# Refining a nanobody against ribosomal protein uL22

The starting design is a nanobody (VHH) modelled against a largely helical patch of large ribosomal subunit protein uL22 from *Thermosynechococcus vestitus*.

Target sequence: MVSTSSPTARACAKYVRMSPHKVRRVLDQLRGRTYRDALIMLRFMPYRACEPITKVLRSAAANATHNLGLDPATLVISQAYADQGPCLKRFRPRAQGRAYQIRKPTCHITIAVAPQNTADES

Starting nanobody: QWQLVESGGGLVQAGGSLRLSCTASGFSVSTNHMGWYRQTAGNEREWVAFILSSGTIGYADSVKGRFTISRDNAKNTVYLQMNSLKPEDTAVYYCATLGPYDDEELSWGQGTPVTVSS

In silico complex, binder last:
Amino acid sequence: MVSTSSPTARACAKYVRMSPHKVRRVLDQLRGRTYRDALIMLRFMPYRACEPITKVLRSAAANATHNLGLDPATLVISQAYADQGPCLKRFRPRAQGRAYQIRKPTCHITIAVAPQNTADES
Amino acid sequence: QWQLVESGGGLVQAGGSLRLSCTASGFSVSTNHMGWYRQTAGNEREWVAFILSSGTIGYADSVKGRFTISRDNAKNTVYLQMNSLKPEDTAVYYCATLGPYDDEELSWGQGTPVTVSS
């Protein structure tokens, strides 16, 4: 199985329609926390970024249970980061026949989990 | 029914300190997840800190190092010690709880206003 001294599982969501800066603020709070506490923390934080992050986190935990047979109660977040994705461009009509461009940032969210006894803070 | 009562707010000079208290009734702070929020504008609600039933504590970056959350299970009370206050900390501070049941919504107290003048 995957190991750098312990098994890890990860998930990634690509092209999330959100700036990496907004996502990173939440991810920084989660790094090193247990899976259970992280889920509760995401319900406390009133940020739009929490919804896609919760989905990625749950996917990483599901990969850990499905692929590695790990108990979700033992998992901690070993990695959590966002990479910058392409900006999506959207045009809005204007009254004088000229569209203007709205830039929508995207990011790629990656979360990895590992068993509590073998996970080190990064 | 749950009730949260905040106290300790008021007017303080920049650089000063305040200690907010949140006393719970109808449930135990030791078995619930507790937090502090603040609101400085009509559409701006900001998470400040939490203390989970497990004892896990977290702070928003804007207050880390200046604010300390704690609880006293015997008094069923959660505290927010606010040091080195800045004018931008001016807000109404709300105590909040998230019950142990995963489908429960956040519940809020009435709020305690804090004003930091320079």

Residues are numbered sequentially along each chain, without an antibody numbering scheme. Target F44 lies at the centre of the interface, surrounded by the binder's H33 in CDR1, Y37 in the framework, L52 in CDR2, and L98 and L106 in CDR3. Nearby, binder F50 rests on target M41, and framework W47 lies against target Q29 and M45. Around this hydrophobic centre, CDR2 hydrogen-bonds to target Q29, R33 and D37, and the CDR3 backbone to target R43.

All structures and outcomes here come from computation, and none has been measured in the laboratory.

## Trial 1: I57T + E104S

With I57T + E104S, the modelled interface improves. Binder position 57 in CDR2 keeps its backbone hydrogen bond to target R33, as does position 104 in CDR3 to target R43. Such bonds need no particular side chain. Binder W47 gains contact with target Y47, which may help, but neither substitution can be credited alone. Both are carried forward.

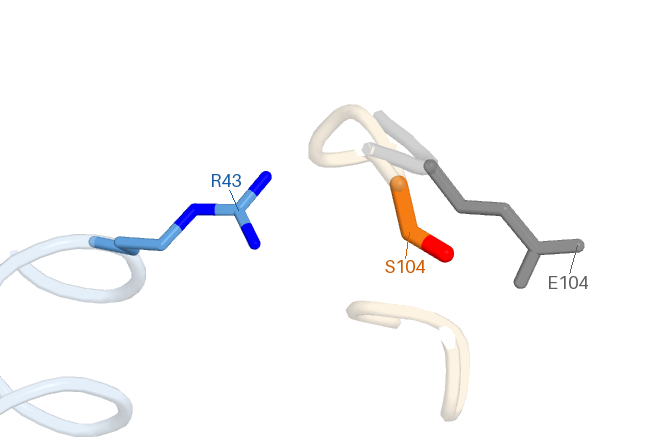
E104S beside target R43, with the old side chain gray, the new one orange and the target blue. Here and below, any dashes link polar atoms that lie close in one sampled model; some don't hold up in repeat predictions, and the text doesn't count them.

## Trial 2: D102E + D103Q

D102E + D103Q leaves the modelled interface about the same. In CDR3, the longer E102 keeps its backbone bond to target R43, reaches target L39 and forms a salt bridge with target R58. Binder Q103 and P100 gain backbone bonds to target R43 and R36, respectively. Losses may offset these gains: binder S104 releases target R43, and binder W47 leaves target Y47. Neither substitution is kept.

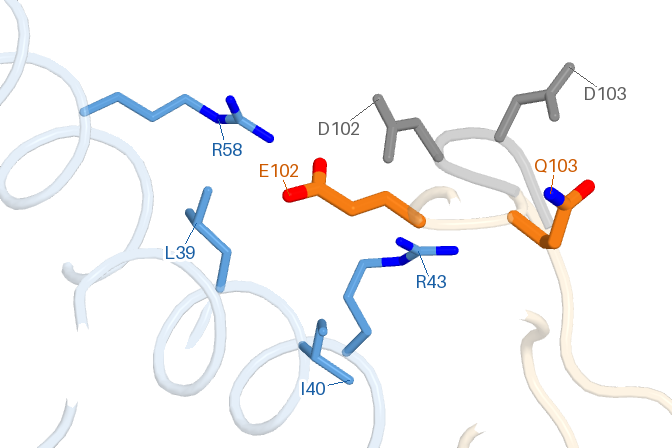
D102E + D103Q with target L39, I40, R43 and R58.

## Trial 3: F50L + D103Q

F50L + D103Q improves the modelled interface greatly. In CDR2, L50 sits against target M41 and F44 as the phenylalanine did, and its smaller aliphatic side chain may fit there more comfortably. Binder Q103 makes a backbone hydrogen bond to target R43, which the aspartate only grazed. Binder D102 and S104 lose their backbone bonds to that arginine, while D102 gains a salt bridge to it.

D103Q brought no net gain with its partner in trial 2, which points toward the leucine without isolating it. Both substitutions join the best design so far.

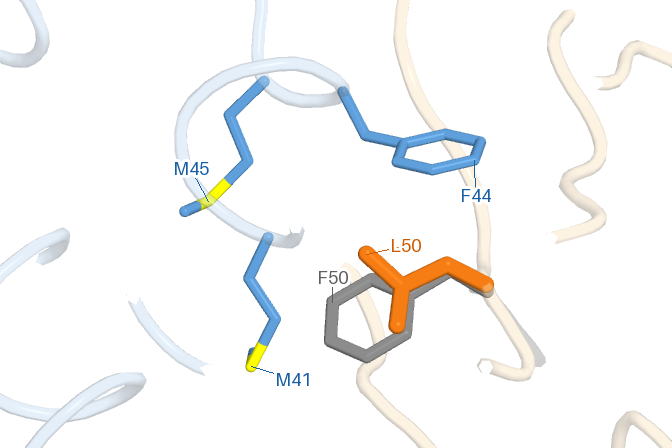
F50L with target M41, F44 and M45.

## Trial 4: M34I + L50Q + T57D

After M34I + L50Q + T57D, the modelled interface deteriorates. Position 34 in CDR1 stays marginal to target F44, and binder D57 retains the backbone bond to target R33. Binder Q50 still meets target M41 and F44, but a polar amide probably suits these nonpolar neighbours less well. Binder D61 also comes near target D28, a potentially repulsive pairing. The set is discarded.

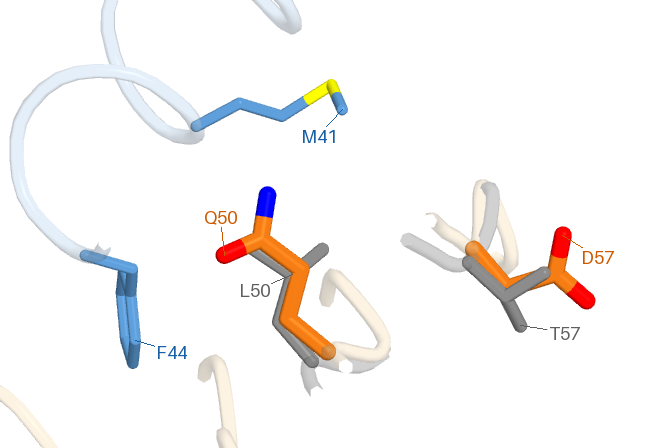
L50Q and T57D, shown with target M41 and F44.

## Trial 5: G35Y + L50K + S104Q

G35Y + L50K + S104Q makes the modelled interface deteriorate sharply. Previously, binder L50 lay against target M41 and F44, while G35 in CDR1 and S104 in CDR3 only brushed target F44 and R43, respectively. The variant cannot be placed reliably, so its contacts are unknown. A charge at a hydrophobic site and a large ring in place of glycine are both plausible causes. None of the three is retained.

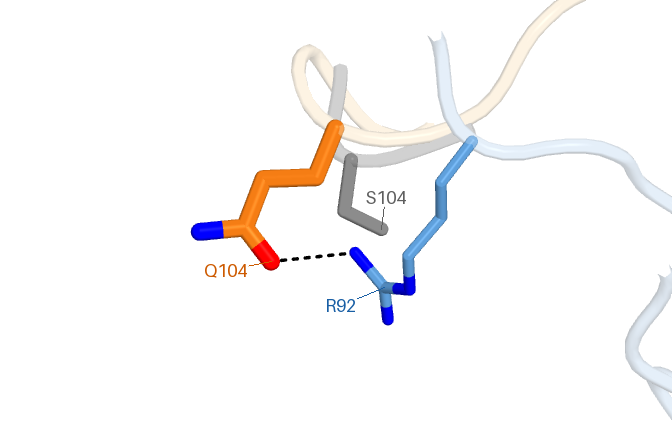
S104Q and target R92, with the previous binder superimposed on the new pose.

## Trial 6: H33V + L50W + D102Q

With H33V + L50W + D102Q, the modelled interface deteriorates severely, and the binder's position becomes uncertain. Each replaced residue had a role: H33 touched target I40 and F44, L50 touched target M41 and F44, and D102 formed a salt bridge with target R43. Valine may be too short and tryptophan too bulky, and glutamine lacks the charge, but these effects cannot be separated. The trial 3 design stands.

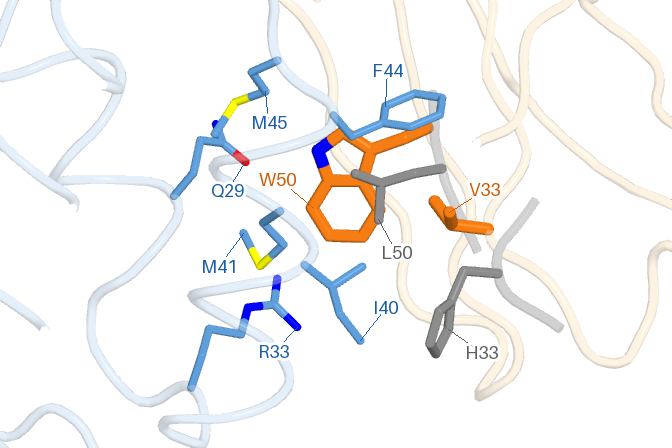
L50W and H33V among target Q29, R33, I40, M41, F44 and M45.

## Trial 7: L50V + G58F

L50V + G58F causes the modelled interface to deteriorate. Binder V50 still contacts target M41 and F44. In CDR2, F58 lays a ring against target R33 and M41, which glycine scarcely reached, and binder W47 gains contacts with target M41 and Y47. However, binder S54 loses its hydrogen bond to target D37, and binder T56 comes away from target R33. The ring may disturb CDR2, or valine may fill its site less well. The pair is dropped.

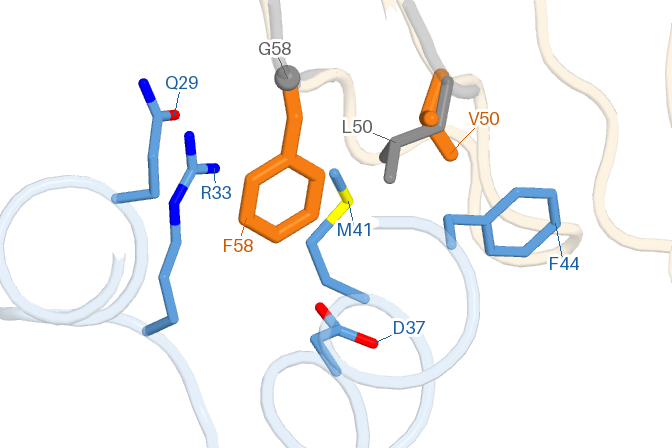
G58F and L50V with target Q29, R33, D37, M41 and F44.

## Trial 8: L50F + D102P

Under L50F + D102P, the modelled interface deteriorates greatly. The restored F50 meets target M41 and F44, but binder L52 loses target I40 and binder S54 loses its bond to target D37, as though CDR2 were displaced. Proline at binder position 102 gives up the salt bridge to target R43 and makes no lasting contact. Gains elsewhere, including a salt bridge from binder E44 to target K22, do not compensate, and neither substitution is adopted.

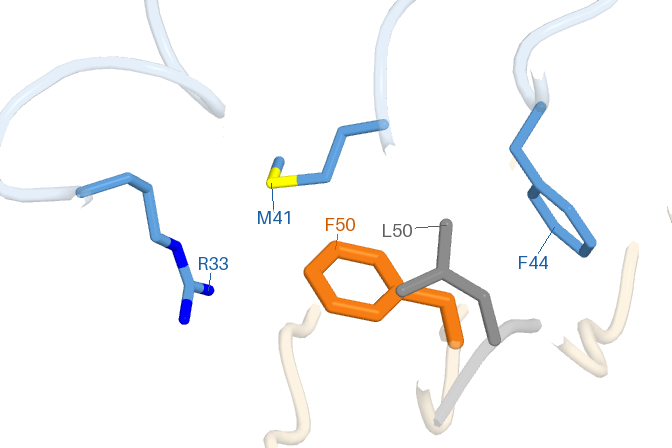
L50F with target R33, M41 and F44.

## Trial 9: T57I + D102E + S104D

T57I + D102E + S104D improves the modelled interface. Binder position 57 returns to isoleucine with its backbone bond to target R33 intact. In CDR3, E102 trades the salt bridge with target R43 for a backbone hydrogen bond, and D104 gains a backbone bond to the same residue. An acidic loop that presents its backbone to this arginine may be the advantage, although the individual contributions are unresolved. This becomes the best design so far.

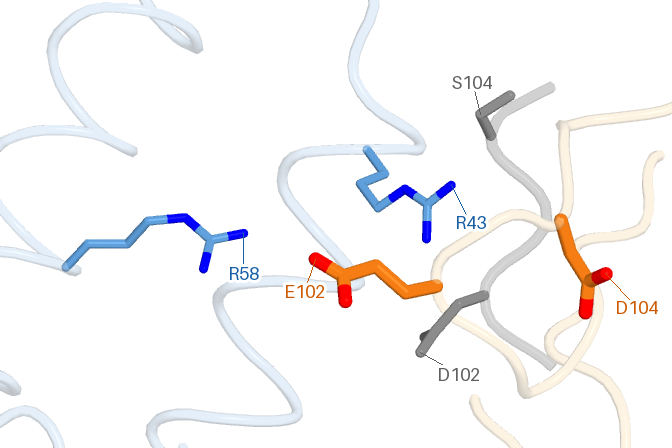
D102E and S104D with target R43 and R58.

## Trial 10: H33F + D104W

H33F + D104W brings a steep deterioration in the modelled interface, and no dependable placement emerges. Phenylalanine may crowd the space that binder H33 occupied beside target I40 and F44. Alternatively, tryptophan may disrupt the loop where binder D104 bonded to target R43. Both are set aside.

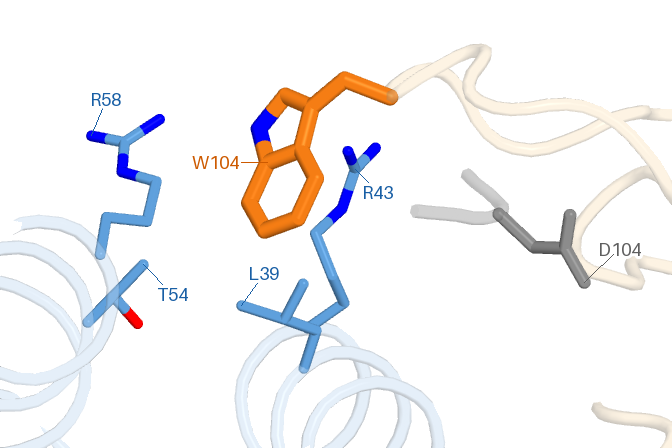
D104W with target L39, R43, T54 and R58, the previous binder overlaid on the new pose.

## Trial 11: N32S + L50F + T56S

With N32S + L50F + T56S, the modelled interface deteriorates sharply. Position 32 in CDR1 has no stable target contact in either form. Binder F50 extends beyond target M41 and F44 to R33. Binder S56 hydrogen-bonds to target R33, but loses threonine's packing on that residue and its bond to target D37. The parallel with trial 8 casts suspicion on the phenylalanine. The trial 9 design remains in place.

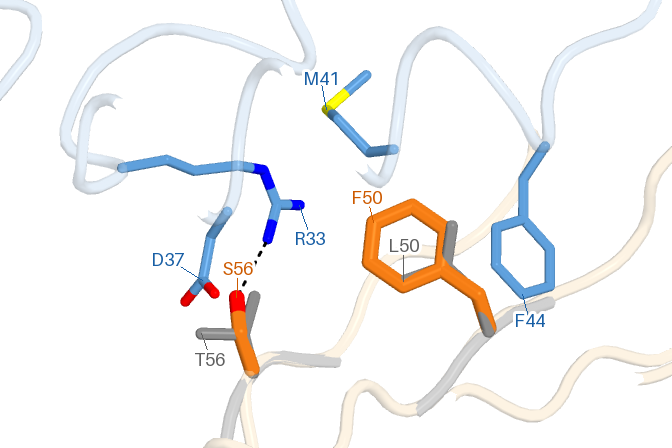
L50F and T56S with target R33, D37, M41 and F44.

## Trial 12: Y59N + L98K + E102D

Following Y59N + L98K + E102D, the modelled interface deteriorates. In CDR2, N59 preserves the backbone bond to target Q29, while binder D102 switches from a backbone bond to a salt bridge with target R43. In CDR3, K98 keeps leucine's contacts with target R43 and F44 and bonds to the arginine's backbone, but brings positive charges close together. That repulsion may contribute, as may the separation of binder Y37 from target F44 and of binder S54 from target D37. The substitutions are not kept.

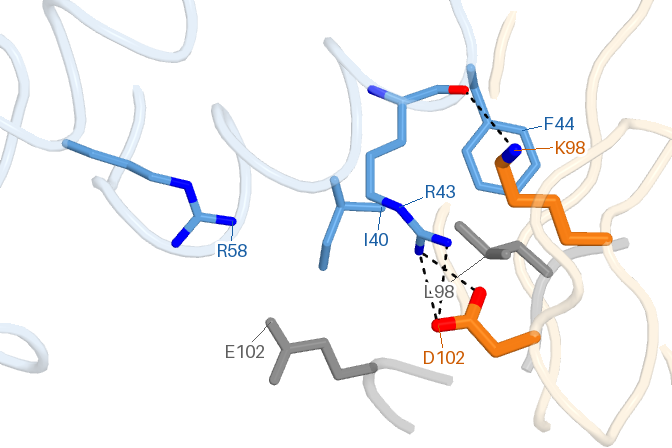
L98K and E102D with target I40, R43, F44 and R58.

## Trial 13: L50F + E102D

L50F + E102D produces a large deterioration in the modelled interface. Binder F50 retains target M41 and F44, binder D102 again exchanges a backbone bond for a salt bridge to target R43, and binder W47 loses target Q29. These modest changes hardly explain so large an effect. Because D102 was tolerated in trial 3, the phenylalanine is the likelier cause. The pair is rejected.

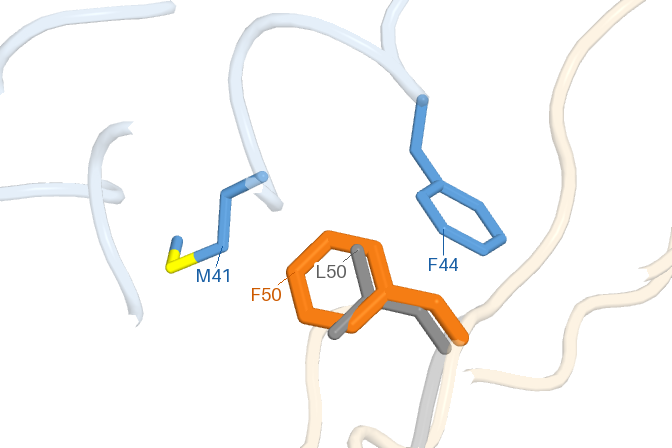
L50F beside target M41 and F44.

## Trial 14: I57T + Y101G

After I57T + Y101G, the modelled interface is essentially unchanged. Binder T57 maintains the backbone bond to target R33. In CDR3, Y101 only skimmed target R43, so glycine has little contact to lose. A new salt bridge between binder D61 and target R25 yields no net benefit, and the best design so far stays as it is.

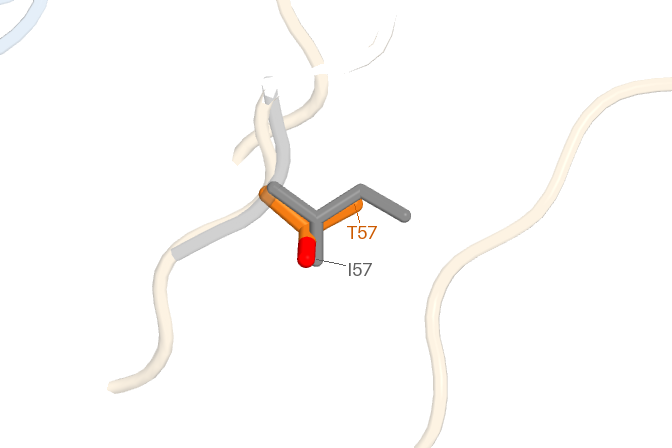
I57T, with no target residue near enough to be drawn.

## Trial 15: T56S + Y101G

With T56S + Y101G, the modelled interface holds steady. Binder T56 lay against target R33 and D37 and hydrogen-bonded to the latter, whereas serine bonds to R33 instead. Binder G101 has no lasting contact, and binder W47 exchanges target P46 for M41. Neither substitution is kept, but the tolerance of T56S here further implicates L50F in trial 11.

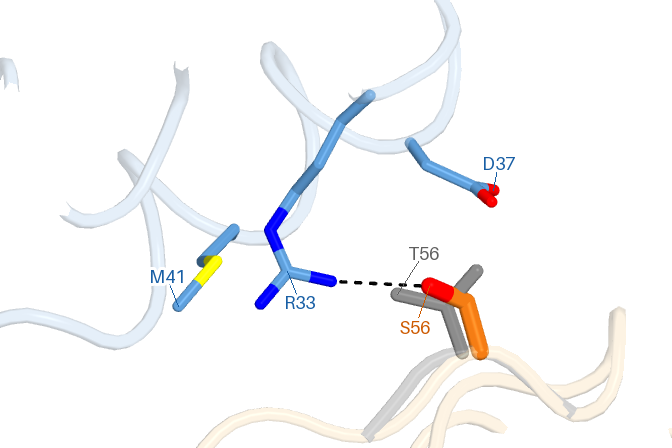
T56S with target R33, D37 and M41.

## The resulting design

The best design overall comes from trial 9 and differs from the start by F50L + D102E + D103Q + E104D. Its modelled interface is greatly improved and confidently predicted.

Final nanobody: QWQLVESGGGLVQAGGSLRLSCTASGFSVSTNHMGWYRQTAGNEREWVALILSSGTIGYADSVKGRFTISRDNAKNTVYLQMNSLKPEDTAVYYCATLGPYEQDELSWGQGTPVTVSS

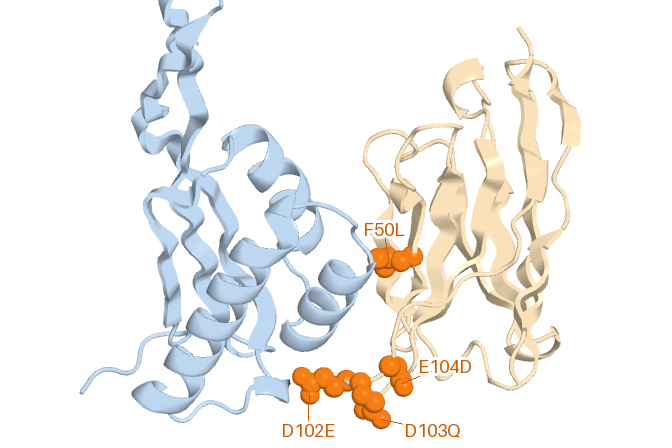
The final complex, with the target pale blue, the binder pale orange and the side chains that differ from the start as orange spheres.

## What this target wants from a binder

The predictions favor a closely fitted, mostly nonpolar surface over target I40, M41, F44 and M45, supplied by binder H33, Y37, W47, L50, L52, L98 and L106. The clearest preference is for leucine at binder position 50. Every variant replacing it fares worse, especially those with aromatic residues or lysine, although each also carries other substitutions.

At the rim, the favored design offers target D37 the small hydroxyl side chains of binder S54 and T56. Binder positions 57 and 59 bond through their backbones to target R33 and Q29, and either isoleucine or threonine appears to serve at 57. Target R43 is met by a polar, acidic CDR3 stretch of E102, Q103 and D104, while binder Y101 appears dispensable.

On the evidence of combined substitutions, the predictions disfavor added aromatic bulk at binder positions 33, 35, 58 and 104, a positive charge at 98, and proline at 102. They favor preserving the fit around target F44 over collecting extra contacts at the edges.